# An antibody against an ArsR family regulator

Our target was an ArsR family transcriptional regulator from a Candidatus Bathyarchaeota archaeon. The site was largely helical, with loop and strand residues alongside, and the binder was an antibody Fv.

The target, possibly one domain of the protein: MNKLQEEDVLISIEDILSSRGRVRILKLLLEQEELNISAIMHKCALNYSAVVYHLGKLVEAGLVKEKRFGKIRIFKIDKNNPVNILLSRVFESLNRIDSSEYKVNDRY

The starting design: VH: QVQLVQSGAEVKKPGASVKVSCKASGYTSTPSDIHWVRQAPGQGLEWMGWIYPEEGWTNYAQKFQGRVTMTRDTSISTAYMELSRLRSDDTAVYYCARYISIWSGGEFTENVYWGQGTLVTVSS VL: DIQMTQSPSSLSASVGDRVTITCRASQSIEDILNWYQQKPGKAPKLLIYAASNLQSGVPSRFSGSGSGTDFTLTISSLQPEDFATYYCQQDFGIPTTFGQGTKVEIK

Here is the predicted structure of the unmutated complex.
Amino acid sequence: MNKLQEEDVLISIEDILSSRGRVRILKLLLEQEELNISAIMHKCALNYSAVVYHLGKLVEAGLVKEKRFGKIRIFKIDKNNPVNILLSRVFESLNRIDSSEYKVNDRY
Amino acid sequence: QVQLVQSGAEVKKPGASVKVSCKASGYTSTPSDIHWVRQAPGQGLEWMGWIYPEEGWTNYAQKFQGRVTMTRDTSISTAYMELSRLRSDDTAVYYCARYISIWSGGEFTENVYWGQGTLVTVSS
Amino acid sequence: DIQMTQSPSSLSASVGDRVTITCRASQSIEDILNWYQQKPGKAPKLLIYAASNLQSGVPSRFSGSGSGTDFTLTISSLQPEDFATYYCQQDFGIPTTFGQGTKVEIK
Repeated sequence: MNKLQEEDVLISIEDILSSRGRVRILKLLLEQEELNISAIMHKCALNYSAVVYHLGKLVEAGLVKEKRFGKIRIFKIDKNNPVNILLSRVFESLNRIDSSEYKVNDRY
Repeated sequence: QVQLVQSGAEVKKPGASVKVSCKASGYTSTPSDIHWVRQAPGQGLEWMGWIYPEEGWTNYAQKFQGRVTMTRDTSISTAYMELSRLRSDDTAVYYCARYISIWSGGEFTENVYWGQGTLVTVSS
Repeated sequence: DIQMTQSPSSLSASVGDRVTITCRASQSIEDILNWYQQKPGKAPKLLIYAASNLQSGVPSRFSGSGSGTDFTLTISSLQPEDFATYYCQQDFGIPTTFGQGTKVEIK
């Protein structure tokens, strides 16, 4: 077990969720399980540097794993991480709220 | 170690097109963006767009949408920027820049390698 | 688009002075900000990446700080070779954008 996974368990949820860009990436990967970097850039409207930065933090936190096929980098949700299980439930619940007649009004 | 060599200076008439090349030398297996940035005489840096060479995906600044095309030939490690319907205010030095961003060992690092620039002069 | 505003547009300083250049983003870019140095007739050179990380080979008199919207480049003791124009760049959102530049002149 490498040192990164032990530290990731101790890192607070506030640190994981403290960035809009990182939350966008995490939410996307929870919905679609795995994507390459270019798909993440496109779907999150983030530049390469920002995506690499945030994916690095998500991998270090143990929420995302990287798979490489030559030059292609694939990032996948770690389904066994209990934080991912809980966050998936939160985002699914929020999607149901957004799809109802009653919506939370916020900043678009 | 990574070097970007651009094609030579060009003089064009209004209404013409220009295609600038940017050839990478030096070994790297790390995916990266190639950005195109121009600088008019006495002016600041203006981002034009980027291309992700592995998949050919491009993103252009709104100002240049419809006039710029960025392509690549991965077999010769070369990226291209073509600007059409040139105007006198397109006179500038055009740079390519390769952004290499890496997360390794809990650390983010970034290197940016610039080409030497290509002067494009648009005059009647 | 995320607008980057540098201040000042230009400054004059003596060798040995501490120089401070600021850059403000129109919305949070977290810490995904680069600083570049450009000398006349040359391509830009990366000095600082991710707001505060010094690029290899850049003298330690250069430092960067800030996060969110407000960022600072500092030259602790200005040298004759630091006469140049400095640019910030956000590389957080699409499209990437540059500040307008700050010209540093030696008195």

Binder residues carry HC or LC, for heavy or light chain, and all others are the target's. Numbering is sequential along each chain. Every structure and outcome here came from computation, with nothing measured in an assay. Each trial modified the best design so far, which we'll call the template.

## The loops around Tyr48 and Tyr53

Trial 1 put glutamate in place of HC Ser101, which lay against Tyr48 and Val52 and hydrogen-bonded to Ser49. Predicted binding deteriorated versus the template. No reliable pose emerged, but a long, charged side chain may have suited this snug spot poorly.

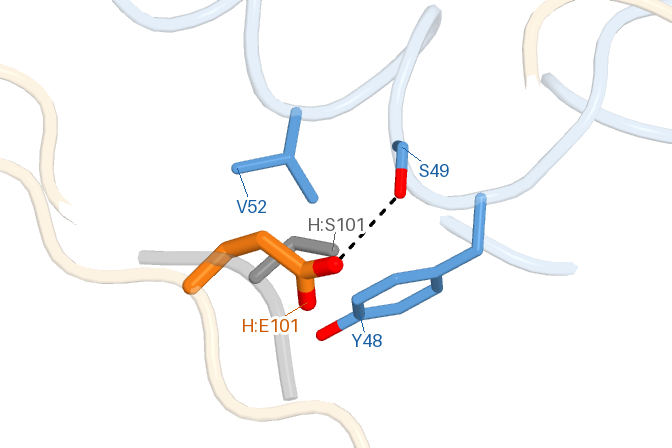
Glutamate (orange) in place of HC Ser101 (gray), with the target's Tyr48, Ser49 and Val52 in blue. Each close-up shows one of several predicted models, with close polar atoms joined by dashes; only those that persist from model to model count as bonds in the text.

Trial 2 put tyrosine in place of HC Trp57, isoleucine in place of HC Trp103 and glutamate in place of LC Asp31. The first tryptophan had covered Ser38, Met41 and His42, the second Tyr53, Gly56, Lys57 and Glu60, while the aspartate hydrogen-bonded to Tyr53. Where these substitutions were made, modelled affinity was roughly preserved, and the template stayed. The tyrosine kept only His42, the isoleucine found Val52, Leu55, Gly56 and Phe75, and the glutamate still held Tyr53. Gains and losses perhaps cancelled.

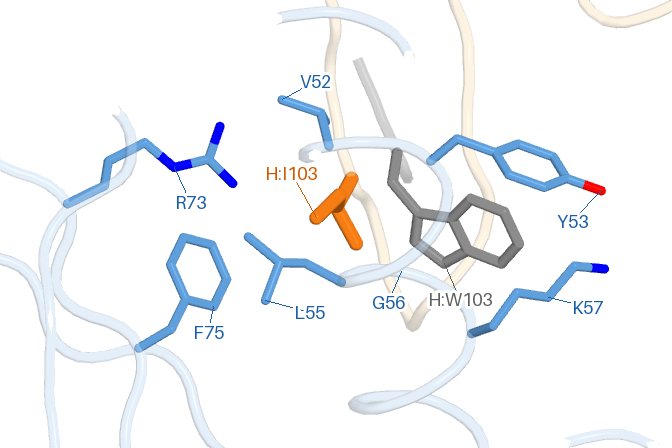
Isoleucine in place of HC Trp103, near Val52, Tyr53, Leu55, Gly56 and Phe75.

Trial 3 modified the binder through tryptophan in place of HC Ser32, lysine in place of HC Tyr52 and tyrosine in place of LC Glu30. The serine had no lasting partner, HC Tyr52 rested on Ser38 and Tyr48, and the glutamate hydrogen-bonded to Ser19, His54 and the Gly21 backbone. Predicted affinity fell sharply. With no dependable pose, we couldn't apportion the blame.

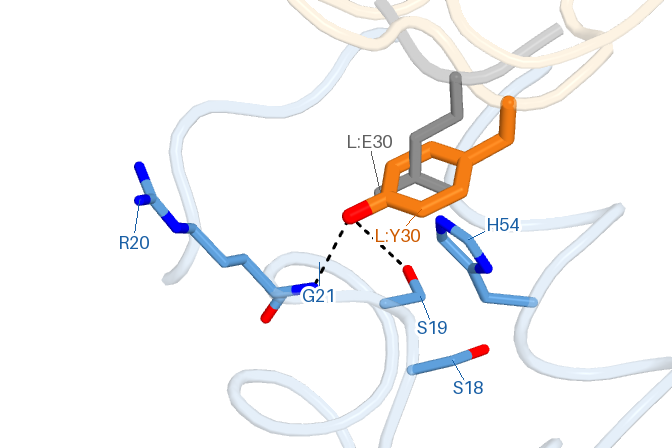
Tyrosine in place of LC Glu30, near Ser19, Arg20, Gly21 and His54.

Trial 4 put proline in place of HC Ser101, the neighbour of Tyr48, Ser49 and Val52. Under this variant, the computed interaction was favoured, and it became the template. Proline traded the Ser49 hydrogen bond for packing against all three, and LC Asp91 gained a backbone hydrogen bond to Asn47. The compact ring probably fitted the surface while stiffening the loop.

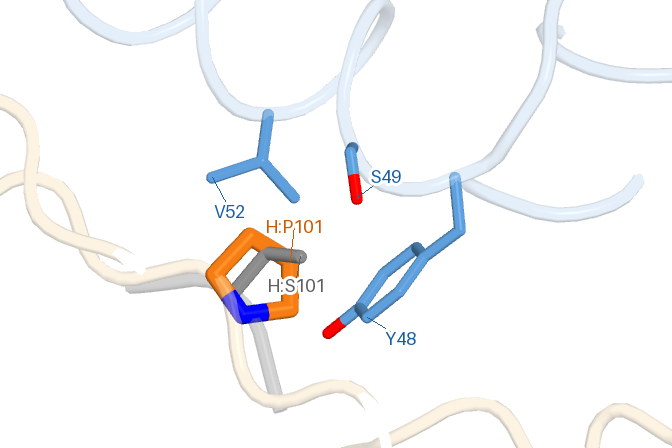
Proline in place of HC Ser101, beside Tyr48, Ser49 and Val52.

## The Asn47 loop and its flanking helices

Trial 5 put histidine in place of HC Tyr52, which met Ser38 and Tyr48, and serines in place of HC Gly106, which grazed Glu60, and LC Gly93, whose backbone bonded to Asn47. Modelled binding deteriorated. The HC serine hydrogen-bonded to Glu60 and the LC serine kept the backbone bond, but histidine only brushed Ser38. Hydrogen bonds from HC Trp50 to Asn47 and HC Glu55 to Asn36 also vanished, so the losses plausibly outweighed the gain.

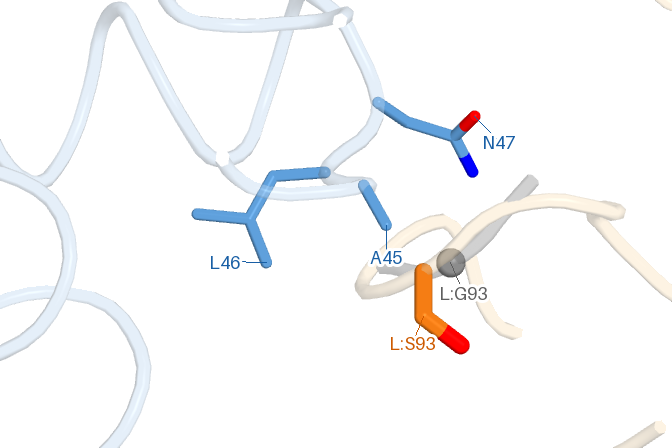
Serine in place of LC Gly93, beside Ala45, Leu46 and Asn47.

Trial 6 put lysine in place of HC Phe108, which leaned on Tyr53. Here, predicted affinity dropped steeply. No trustworthy pose remained, and a flexible, charged chain was presumably a poor stand-in for a nonpolar ring.

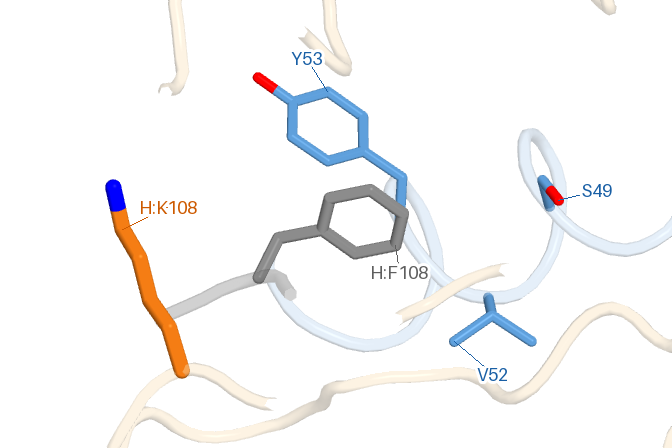
Lysine in place of HC Phe108, laid onto the earlier design's pose beside Ser49, Val52 and Tyr53.

Trial 7 introduced asparagine in place of HC Tyr99, which only skimmed Tyr48 and Ser49. Computed affinity held about steady, leaving the template unchanged. Asparagine skimmed the same pair, suggesting a minor position, although LC Asp91 lost its backbone bond to Asn47.

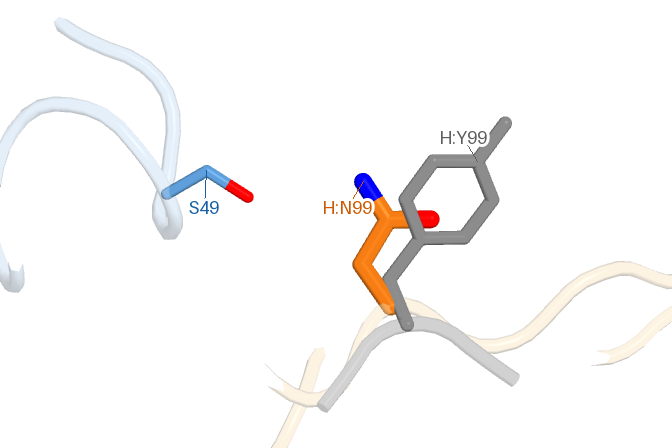
Asparagine in place of HC Tyr99, near Ser49.

Trial 8 put valine in place of LC Ile32, which touched Ala50 and Tyr53, and tyrosine in place of LC Phe92, which met Leu46 and paired backbones with Asn47. The predicted interaction was essentially unaffected, and neither was kept. Valine lost Tyr53, and the LC Asp91 backbone bond went again. Tyrosine retained both contacts, as one might expect from so similar a ring.

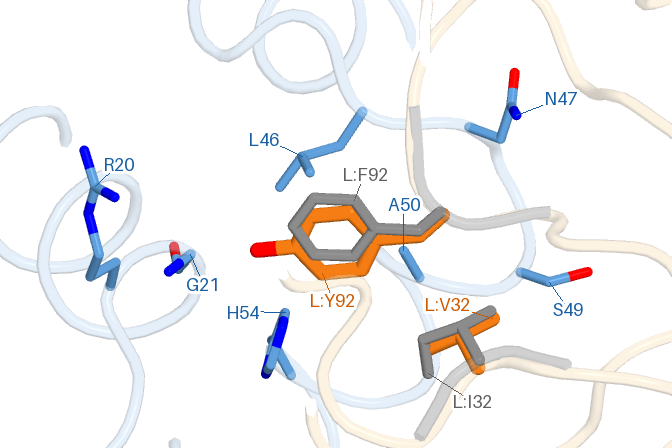
Tyrosine in place of LC Phe92 and valine in place of LC Ile32, near Leu46, Asn47 and Ala50.

Trial 9 put phenylalanine in place of HC Tyr52, against Ser38 and Tyr48, and tryptophan in place of HC Phe108, against Tyr53. Computed binding weakened versus the template. Phenylalanine kept only Tyr48, while tryptophan spread over Ser49, Val52 and Tyr53. Either the missing hydroxyl or the added bulk could have been responsible.

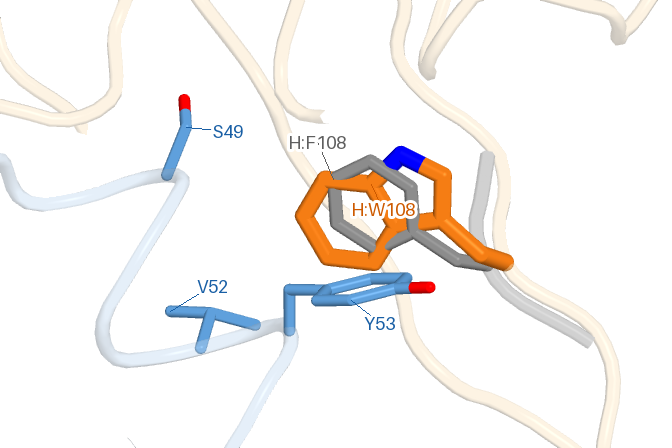
Tryptophan in place of HC Phe108, beside Ser49, Val52 and Tyr53.

Trial 10 put isoleucine in place of HC Pro101, valine in place of LC Ile32 and leucine in place of LC Phe92. The proline had covered Tyr48, Ser49 and Val52, and the LC pair Ala50, Tyr53, Leu46 and Asn47. With these substitutions, modelled affinity plunged, and no credible pose was found. Since the valine had been tolerated in trial 8, suspicion fell on the other two.

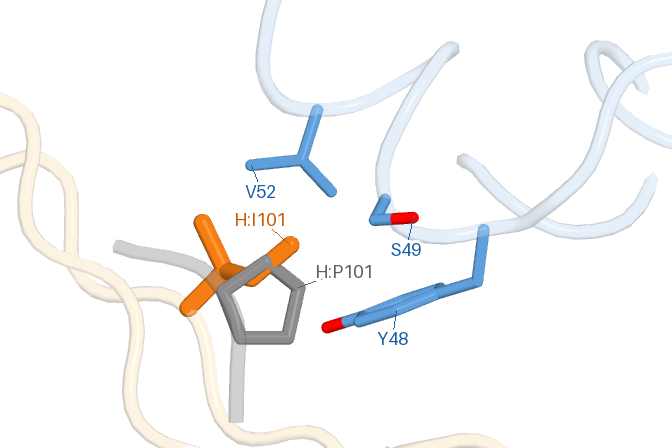
Isoleucine in place of HC Pro101, beside Tyr48, Ser49 and Val52.

Trial 11 brought arginine in place of HC Ser32, tyrosine in place of LC Ile32 and histidine in place of LC Thr96. The serine had grazed Tyr48 and the threonine Asn47, while the isoleucine sat on Ala50 and Tyr53. Predicted affinity fell a long way. All three side chains grew, so crowding was plausible, but the pose was too uncertain to tell.

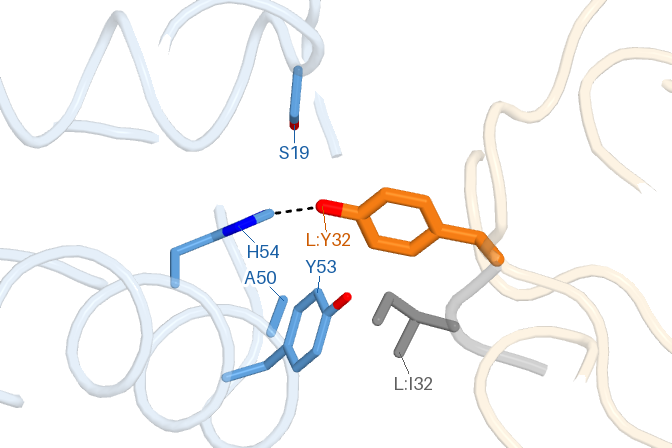
Tyrosine in place of LC Ile32, near Ser19, Ala50, Tyr53 and His54.

## The Tyr53 helix and the Arg20 edge

Trial 12 put phenylalanine in place of HC Trp103 and aspartate in place of LC Glu30. The tryptophan had lain along Tyr53, Gly56 and Lys57, bonding to the Gly56 backbone; the glutamate bonded to Ser19 and the Gly21 backbone. Under this variant, the modelled interaction was favoured, and both entered the template. Phenylalanine kept the packing without the bond. Aspartate hydrogen-bonded to His54 and the backbones of Arg20 and Gly21, though some contacts with Asn36 and Asn47 lapsed elsewhere. A short carboxylate often suits the exposed amides at a helix's start, but neither substitution was tested alone.

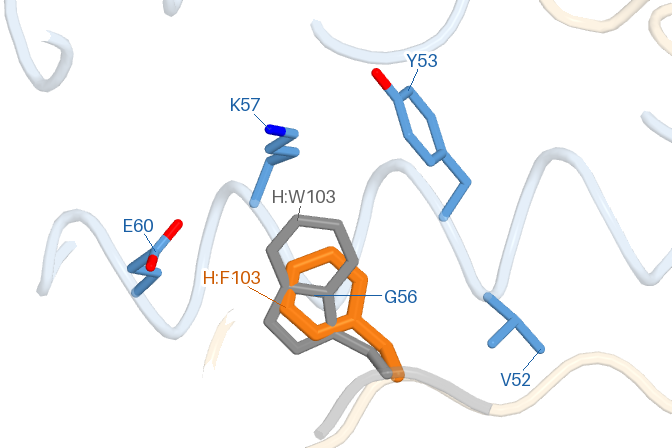
Phenylalanine in place of HC Trp103, near Tyr53, Gly56, Lys57 and Glu60.

Trial 13 put histidine in place of HC Phe108, the partner of Tyr53. Predicted binding deteriorated greatly. Histidine still reached Tyr53, and HC Asp33 gained contacts, but HC Phe103 lost Tyr53 and Lys57, and HC Trp50 its bond to Asn47. The more polar ring may have unsettled the neighbouring packing.

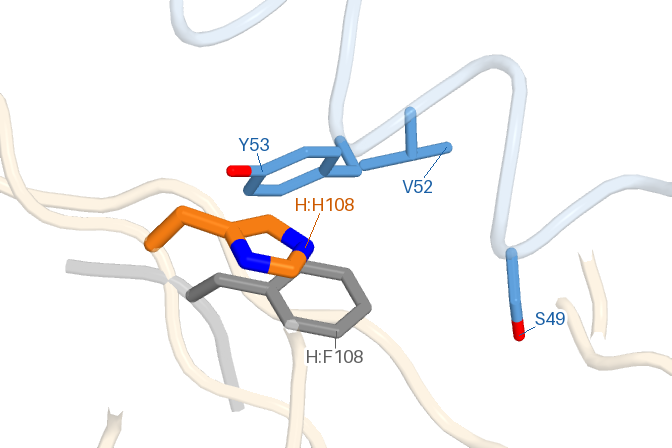
Histidine in place of HC Phe108, beside Ser49, Val52 and Tyr53.

Trial 14 put tyrosine in place of HC Pro101, threonine in place of HC Phe103 and phenylalanine in place of LC Gln27. The HC pair had lined the helix from Tyr48 to Lys57, and the glutamine hydrogen-bonded to Arg20. Where these changes were made, computed affinity dropped heavily. Tyrosine kept proline's partners, but threonine scarcely reached the target, phenylalanine merely rested on Arg20, and HC Glu110 lost its Ser49 bond. Lost packing and hydrogen bonds probably both mattered.

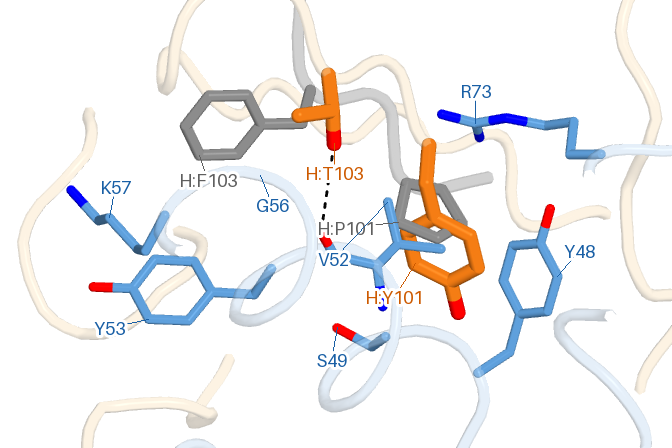
Tyrosine in place of HC Pro101 and threonine in place of HC Phe103, near Tyr48, Val52, Tyr53 and Gly56.

Trial 15 introduced leucine in place of HC Tyr99, which brushed Ser49, and prolines in place of LC Ser28 and LC Gly93, whose backbones bonded to Arg20 and Asn47 respectively. Modelled affinity fell sharply. None of the new residues held a lasting contact, and HC Pro101 lost its packing. Proline restricts the backbone and lacks an amide hydrogen, which may have disrupted these LC loops.

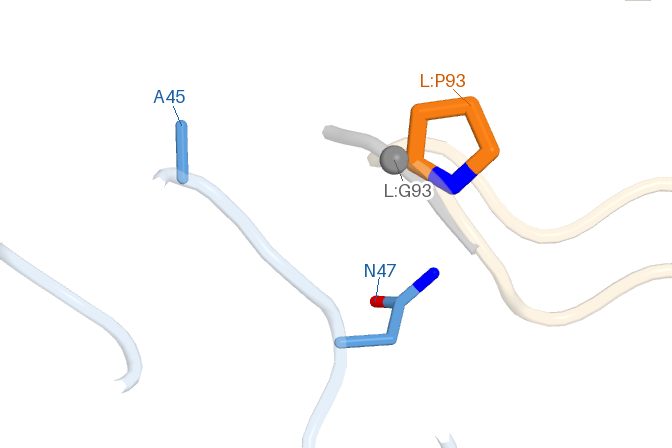
Proline in place of LC Gly93, near Ala45 and Asn47.

## The heavy chain at His42 and Tyr48

Trial 16 put tyrosine in place of HC Trp57, threonine in place of HC Ile102 and phenylalanine in place of LC Leu33. The tryptophan had met Ser38 and His42, the isoleucine grazed Val52, and the leucine had no regular target partner. The predicted interaction was favoured, and all three joined the template. Tyrosine covered Ser38, Met41 and His42 and hydrogen-bonded to His42, while the other two gained no contacts. HC Tyr52 picked up Ile37 and Met41, HC Glu55 regained Asn36, and LC Asp31 lost Tyr53. A closer fit around Met41 seemed likely, though the same tyrosine, in different company, had formed no such bond in trial 2.

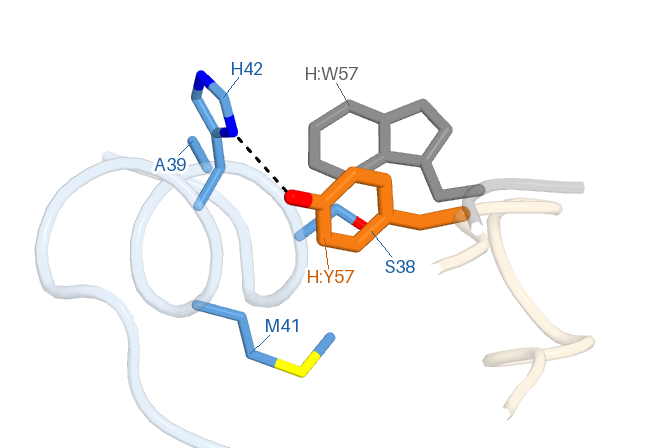
Tyrosine in place of HC Trp57, beside Ser38, Ala39, Met41 and His42.

Trial 17 put glycine in place of HC Ser32, which lightly touched Tyr48. Computed binding held about steady, and the template stayed. Glycine made the same glancing contact, so the hydroxyl apparently contributed little.

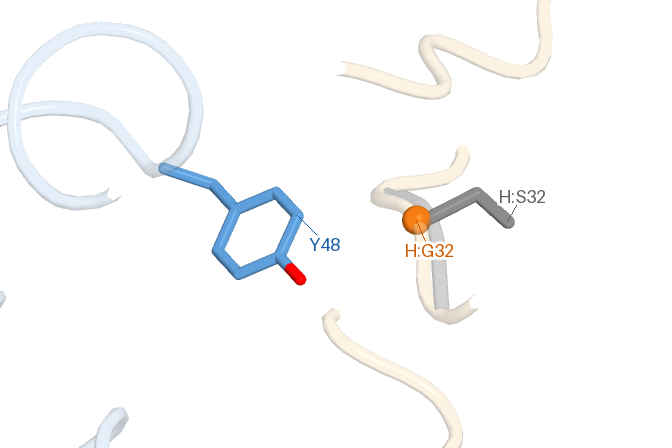
Glycine in place of HC Ser32, near Tyr48.

## The whole interface

The best design came from trial 16 and was predicted to bind far better than the start, with a confidently modelled interface. It carried HC Tyr57, HC Pro101, HC Thr102, HC Phe103, LC Asp30 and LC Phe33.

Its sequence: VH: QVQLVQSGAEVKKPGASVKVSCKASGYTSTPSDIHWVRQAPGQGLEWMGWIYPEEGYTNYAQKFQGRVTMTRDTSISTAYMELSRLRSDDTAVYYCARYIPTFSGGEFTENVYWGQGTLVTVSS VL: DIQMTQSPSSLSASVGDRVTITCRASQSIDDIFNWYQQKPGKAPKLLIYAASNLQSGVPSRFSGSGSGTDFTLTISSLQPEDFATYYCQQDFGIPTTFGQGTKVEIK

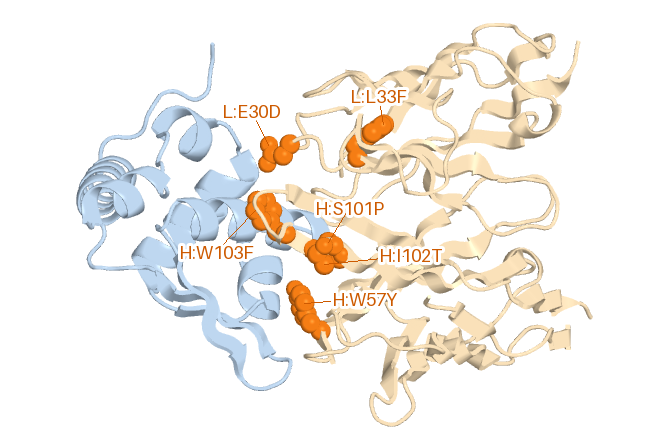
The final complex, with the target pale blue, the binder pale orange and side chains differing from the start as orange spheres.

So what did this target want? Along the Tyr48 to Lys57 helix, the predictions favoured compact proline at HC 101 and nonpolar phenylalanine at HC 108, both supported by single substitutions. Within combinations, they favoured phenylalanine at HC 103, a short acid at LC 30 and tyrosine at HC 57, beside a retained HC Tyr52. Polar anchors completed the modelled interface: LC 91 to 93 at Asn47, HC Glu110 at Ser49, and HC Glu55 at Asn36 and Ser38.

The predictions disfavoured glutamate at HC 101 and lysine or histidine at HC 108. Less certainly, because other substitutions came along, they argued against bulk at HC 101, replacing HC Tyr52, and proline where the LC backbone bonded to the target.